Mutations at the interface of a nanobody and a bacterial GNAT domain toxin

The target was the GNAT domain toxin component of a bacterial toxin-antitoxin system.

Target sequence: MIVAENEQGALAAFMGIEGQKLEMLFISPEERERGLERKLFQYGMEKFAVNTLGVNEQNPQANGFYEHMGFQVFKRTDHDEQGNPYPILYMRPV

Starting nanobody, numbered sequentially along the chain: QVQLVESGGGLVQVGGSLRLSCVVSGSDFIIYNLGWYRQAPGKRREMVADIFGLILKLYAGSVKGRFTISRDNAKKTSYLQMNNVKPEDTGVYYCRLYQDGEYWGQGTQVTVSS

Computed backbone of the complex, before any changes:
């Protein structure tokens, strides 16, 4: 788990990586629209060689972000990894 | 020629504090990302802290709240302040400077004793 601080030393974001899969990326509401999500994802790719992730199909903004970062959908499931009926789009670099 | 020299390592008791320094020469220090990594015996080298994109401070979850990374551009120096150290913090600590490529120091040993 990786924790990001803002300029005031407060929690700005955190990112969870398992192997080369991005498991989570949380940005605090105060830090949105400041490019932090892009910088963190770039860091994950550069430092941990992140090359896969899953997004909820019902969250098109997240899908659009990762497509902009050079990822594309390669697999879809009808249920999330906990078995709940939330479809997941799995993505990897083009 | 870019050179990184770590110092400040040594023996520290559990719960104690230690400050590591990394002096950089031969570069435009201000344009680089800075990091501290550590390697314990039998383990992979792991990220401890980074200053990424010049201003973003990132920490491994295991050290958040105990360790603080900082930089002094005038002295071309990166610091890692280690507070409330634990036995699992034992290892060789490496300074890293990176942008398109990367540079590593030779490492400084930190040993946490009870």
């Amino acid at each position: 788990m990786i924790v990001a601080e803002n300029e005031q030393g407060a929690l700005a974001a955190f990112m969870g990586i398992e192997g080369q899969k991005l498991e989570m990326l949380f940005i605090s509401p105060e830090e949105r629209e400041r490019g932090l999500e892009r910088k963190l994802f770039q860091y994950g790719m550069e430092k941990f060689a992140v090359n896969t992730l899953g997004v909820n199909e019902q969250n098109p903004q997240a899908n659009g972000f990762y497509e902009h970062m050079g990822f594309q959908v390669f697999k879809r499931t009808d249920h999330d990894e906990q078995g709940n009926p939330y479809p997941i789009l799995y993505m990897r670099p083009v | 020629q870019v050179q990184l020299v770590e110092s400040g390592g040594g023996l520290v008791q559990v719960g104690g504090s230690l400050r590591l320094s990394c002096v950089v020469s031969g570069s435009d220090f201000i344009i680089y990302n800075l990091g501290w990594y550590r390697q314990a015996p039998g383990k992979r080298r792991e990220m401890v802290a980074d200053i990424f994109g010049l201003i973003l401070k990132l920490y491994a979850g295991s050290v958040k709240g105990r360790f603080t990374i900082s930089r002094d551009n005038a002295k071309k120096t990166s610091y890692l302040q280690m507070n409330n150290v634990k036995p699992e913090d034992t290892g060789v600590y490496y300074c890293r400077l990176y942008q398109d490529g990367e540079y590593w120091g030779q490492g400084t040993q930190v040993t946490v004793s009870s």

All structures and binding outcomes here were computed, and none was checked by experiment.

The first candidate, D50P+L58N+Y59R, was expected to reduce affinity greatly relative to the starting design, which served as the template. No reliable complex emerged. In the binder's CDR2, D50 had hydrogen-bonded to target Y43, L58 had rested against target I2, A4 and Y43, and Y59 had lain on target E5 while bonding backbone to backbone with target V3. All three changed together, so their effects could not be separated.

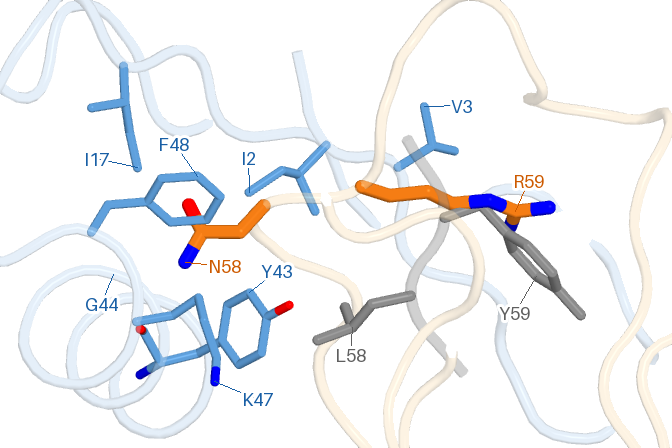
L58N and Y59R overlaid on the template's pose near target I2, V3 and Y43, with old side chains gray, new ones orange and target residues blue. Each close-up shows one of several predicted models, with close polar atoms joined by dashes; the text follows the consensus of the predictions, so the two can differ.

Y59R+R96K also brought a large predicted loss of affinity and left the binding mode uncertain. It removed the ring lying on target E5 and shortened the CDR3 side chain that touched target K47, keeping its positive charge. Either mutation could have contributed.

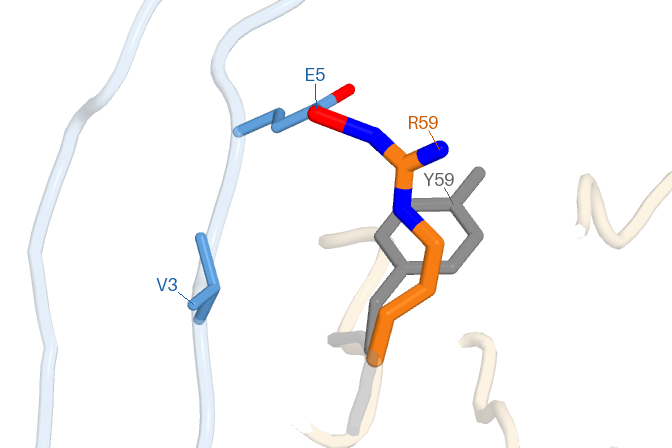
Y59R beside target V3 and E5.

I55W, in CDR2, was expected to enhance affinity. The isoleucine had only grazed target E7, whereas tryptophan lay against both N6 and E7 in that target loop. The broad indole ring probably covered surface that the smaller side chain could not reach. This candidate became the template.

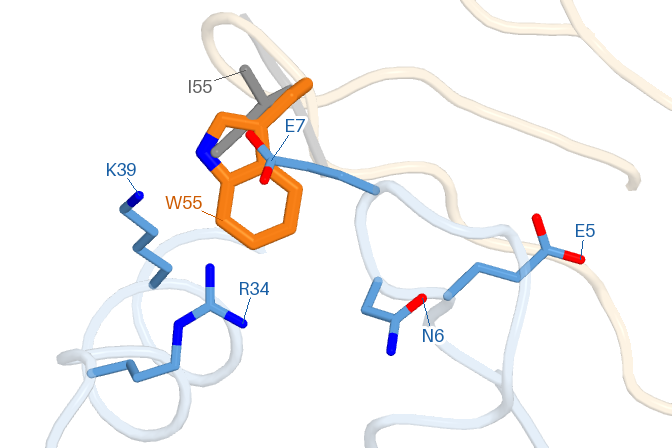
I55W near target N6, E7 and R34.

With Y59N, predicted affinity fell. The backbone hydrogen bond to target V3 survived, but the side chain no longer rested on target E5. Main-chain pairing with the target strand was apparently only part of what this position offered, with the ring supplying useful surface of its own.

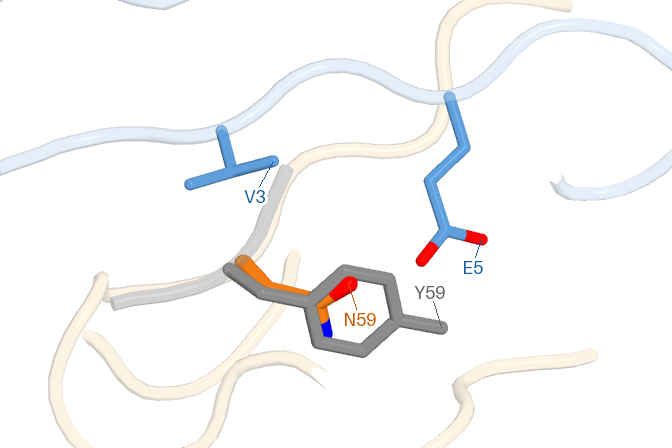
Y59N beside target V3 and E5.

L58M+R96K was expected to reduce affinity. Methionine kept the leucine's contacts with target I2, A4 and Y43 and added target L40. In this template, binder R96 had hydrogen-bonded to the backbone of target K47, and lysine lost that bond while holding a positive charge near K47. That exchange, or the greater flexibility of methionine, may have outweighed the added contact.

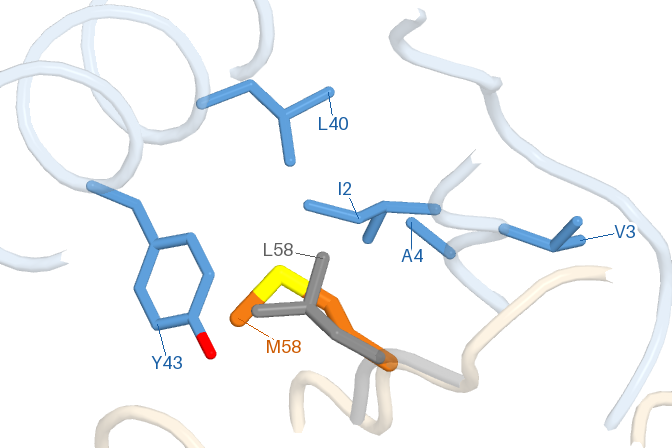
L58M among target I2, A4, L40 and Y43.

F52L, in CDR2, left predicted affinity essentially unchanged. Phenylalanine had spanned target Q42, Y43 and E46, while leucine touched only Y43. Elsewhere, binder W55 reached target R34, and binder L58 traded target I2 for L40. The gains and losses seemed to balance, and the template was retained.

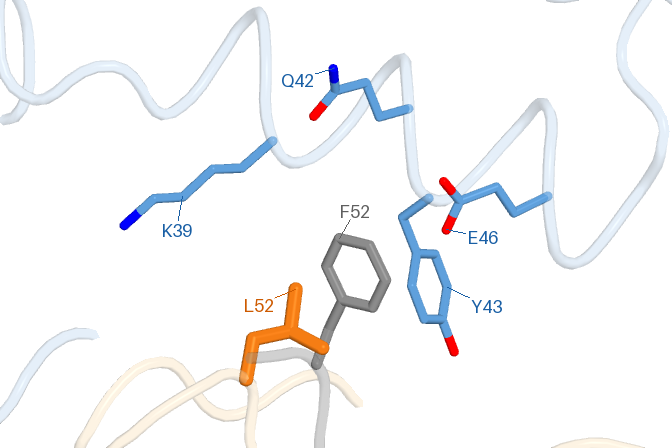
F52L near target Q42, Y43 and E46.

For F52S+L58W, the expectation was a steep drop in affinity, with no dependable pose. Serine withdrew a hydrophobic surface from the target helix bearing Y43, and tryptophan added bulk where leucine had fitted between that helix and the strand. Lost cover and crowding were both plausible causes.

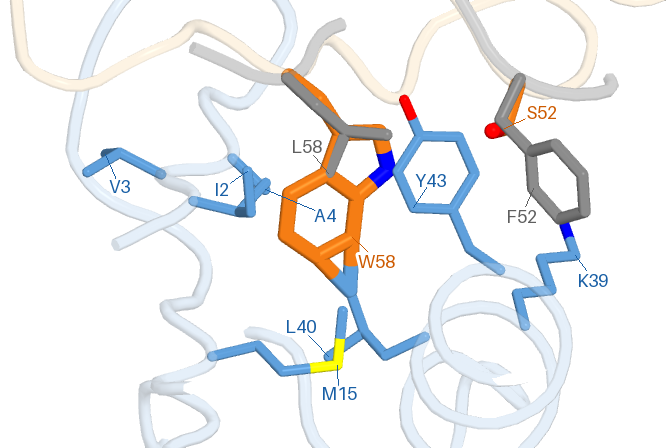
L58W and F52S near target I2, A4, L40 and Y43.

L56H+R96P was likewise expected to reduce affinity sharply, and the model could not place the binder with confidence. Histidine put a polar ring where binder L56 had met the hydrophobic target L36. Proline could not reproduce the arginine's hydrogen bond to the backbone of target K47, and it may also have distorted the base of CDR3.

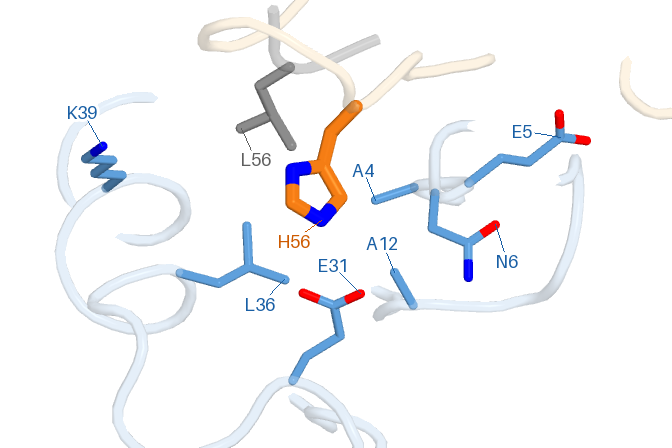
L56H near target A4, L36 and K39.

I30N made no appreciable difference to predicted affinity. Neither side chain at this CDR1 position touched the target consistently, which probably explained the tolerance. Binder L56 picked up a contact with target K39, but the mutation was not carried forward.

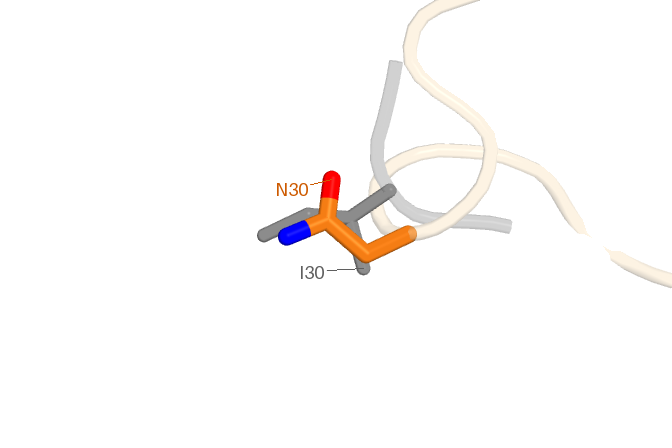
I30N, with the old binder overlaid on the new pose and no target residue close enough to be drawn.

F52G+L58F was expected to weaken binding severely and gave no trustworthy complex. Glycine removed the side chain that had covered target Q42, Y43 and E46, while phenylalanine set a rigid ring in the space beside target I2 and A4. As with F52S+L58W, shrinking binder position 52 and enlarging position 58 did not appear to compensate for each other.

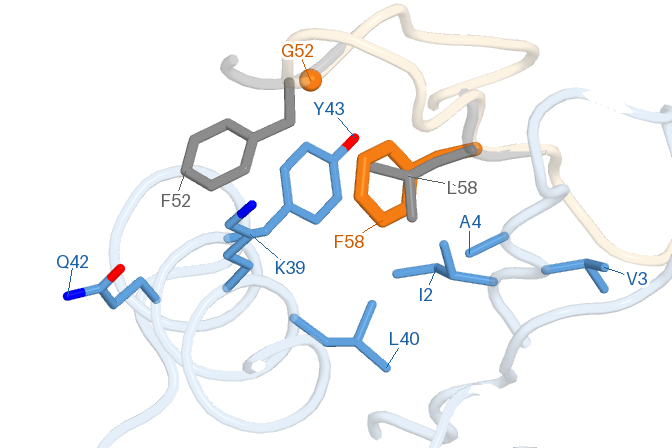
L58F and F52G near target I2, A4, Q42 and Y43.

F52L+Y98D was expected to enhance affinity. In CDR3, Y98 had leaned on target E46 and K47, and aspartate instead formed a salt bridge with K47. Binder R96 also came to rest against that lysine, and the shifts seen with F52L alone recurred. Since F52L had been neutral by itself, the new charge pairing was the likelier source of the gain. Both mutations entered the template.

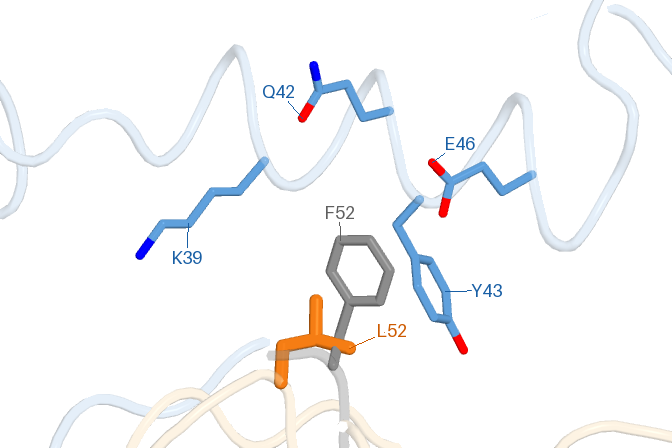
F52L beside target K39, Q42, Y43 and E46.

D50W caused a large decline in predicted affinity. Tryptophan still touched target Y43, and the binder's framework residue M47 gained a contact with target I2, but the hydrogen bond to Y43 disappeared. This suggested that a small polar partner suited the tyrosine much better than added aromatic bulk did.

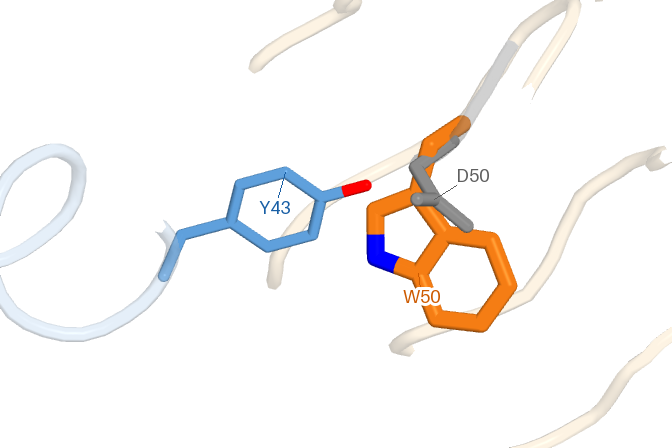
D50W beside target Y43.

L58R+Y59T+R96G was expected to reduce affinity drastically, and no convincing pose remained. Arginine brought a charge to the largely hydrophobic site formed by target A4, L40 and Y43. The other two mutations removed the ring on target E5 and the side chain on target K47, so no single cause could be assigned.

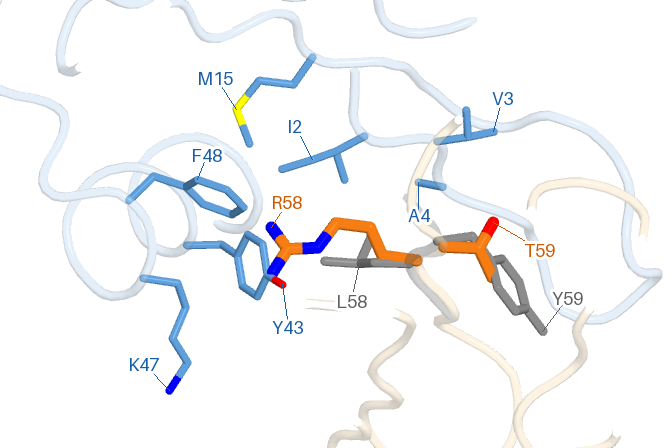
L58R and Y59T overlaid on the template's pose near target V3, A4 and Y43.

Predicted affinity also fell steeply with L58R+Y59I, again without a settled binding mode. Binder R96 was intact this time, so changing the two CDR2 residues sufficed. The cost of burying arginine near target A4 and L40 was a reasonable explanation, although isoleucine may also have been a poor substitute for the ring on target E5.

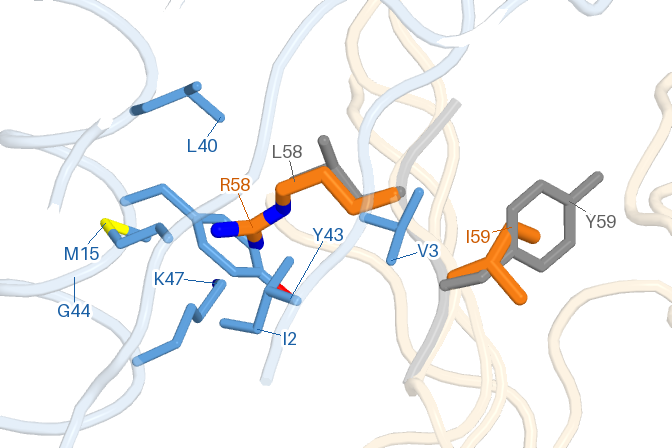
L58R and Y59I overlaid on the template's pose near target V3, L40 and Y43.

Y59R+D98E was expected to reduce affinity. Binder R59 kept the backbone bond to target V3 and formed a salt bridge with target E5, but the binder's framework residue K64 lost its own bridge and packing there. Binder E98 still paired with target K47, yet the longer side chain came near the like-charged target E46. One salt bridge had thus replaced another, while a ring was lost and a probable repulsion added.

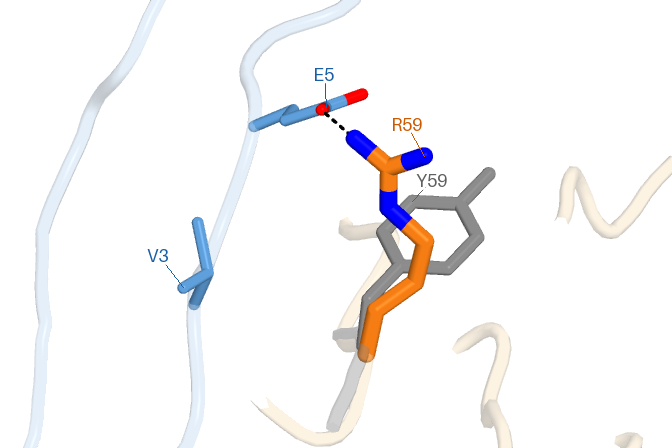
Y59R near target V3 and E5.

L52F+Y59F was expected to leave affinity about the same. Binder F59 preserved both the bond to target V3 and the packing on target E5, suggesting that the tyrosine hydroxyl mattered little. Binder F52 regained target Q42 and E46, and neighboring contacts shifted, including the loss of that between binder W55 and target R34. The template stayed as it was.

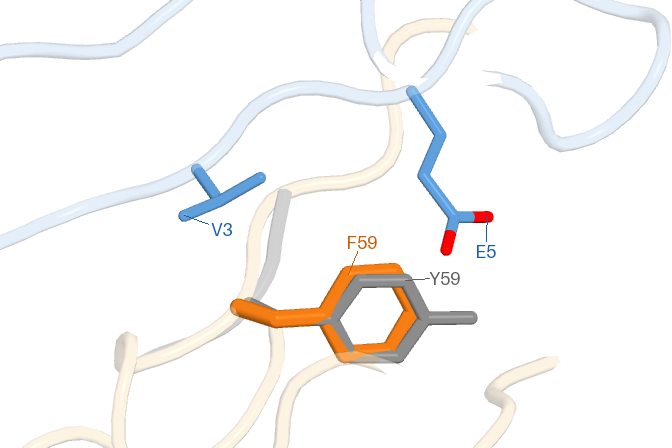
Y59F beside target V3 and E5.

For Y32D+L54G+D100G, with one mutation in each CDR, the expected result was enhanced affinity. None of these positions contacted the target steadily before or after, so direct contacts did not explain the gain. Binder L56 newly reached target A4 and binder L58 recovered target I2, perhaps because the loops settled differently. All three mutations passed into the template together.

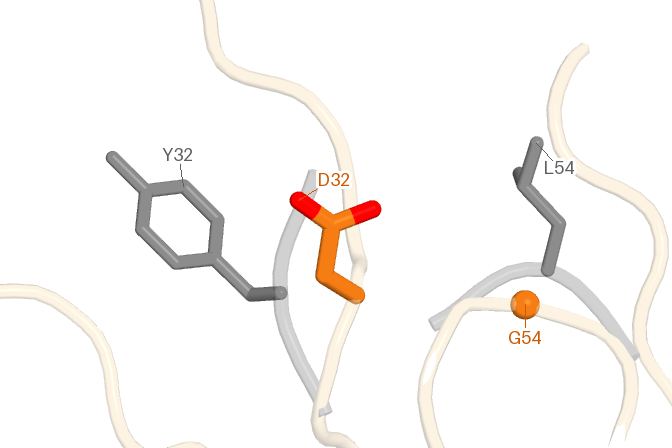
Y32D and L54G, with no target residue close enough to be drawn.

L52V+Y59P was expected to reduce affinity greatly and yielded no credible pose. Valine shortened the side chain touching target Y43. Proline removed the ring from target E5 and, having no amide hydrogen, probably disturbed the main-chain pairing with target V3.

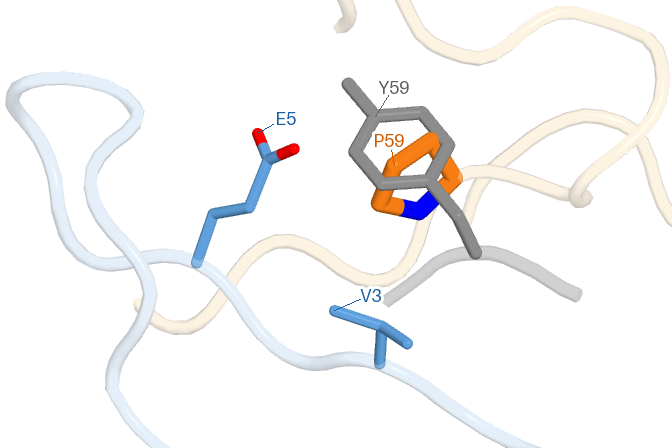
Y59P beside target V3 and E5.

L56G+L58I led to a large predicted loss of affinity. Glycine gave up the contacts with target A4 and L36, and isoleucine touched target V3 in place of L40. Binder W55 also lost target N6 and E7. New contacts from binder M47 and L52 did not make up the difference, possibly because this stretch of CDR2 had lost its support.

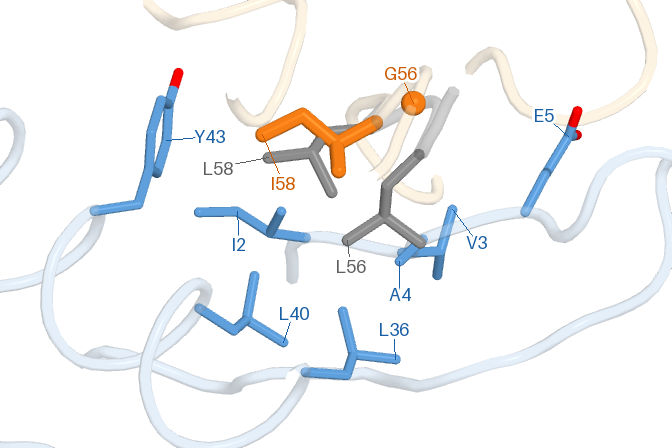
L58I and L56G near target V3, A4, L36 and L40.

The best design overall was Y32D+F52L+L54G+I55W+Y98D+D100G. Its interface was modelled with confidence, and it was expected to enhance affinity greatly over the starting nanobody.

Final sequence: QVQLVESGGGLVQVGGSLRLSCVVSGSDFIIDNLGWYRQAPGKRREMVADILGGWLKLYAGSVKGRFTISRDNAKKTSYLQMNNVKPEDTGVYYCRLDQGGEYWGQGTQVTVSS

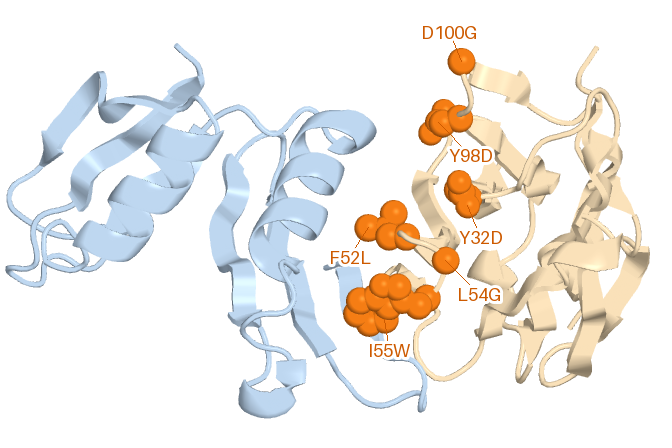
The final complex, with the target pale blue, the binder pale orange and side chains that differ from the start shown as orange spheres.

The predictions favored a binder whose CDR2 ran along the target's first strand, with backbone hydrogen bonds from binder K57, Y59 and G61 to target E5, V3 and M1, respectively. Binder position 59 did best with an aromatic ring, tyrosine or phenylalanine, over target E5. Leucines at binder positions 56 and 58 covered the hydrophobic surface formed by target I2, A4, L36, L40 and Y43. Every candidate that replaced either leucine fared worse, though each also carried other mutations.

Around this core, the predictions favored aspartate at binder position 50 to hydrogen-bond with target Y43, leucine or phenylalanine at 52 to rest against it, and tryptophan at 55 to cover the target's N6 and E7 loop. In CDR3, they favored keeping arginine at 96 and placing aspartate at 98, where it paired with target K47. The features to avoid, several inferred from combined mutations, were bulk at binder position 50, small side chains at 52 or 56, charged or aromatic ones at 58, loss of the ring at 59, and a longer acidic side chain at 98 that approached target E46.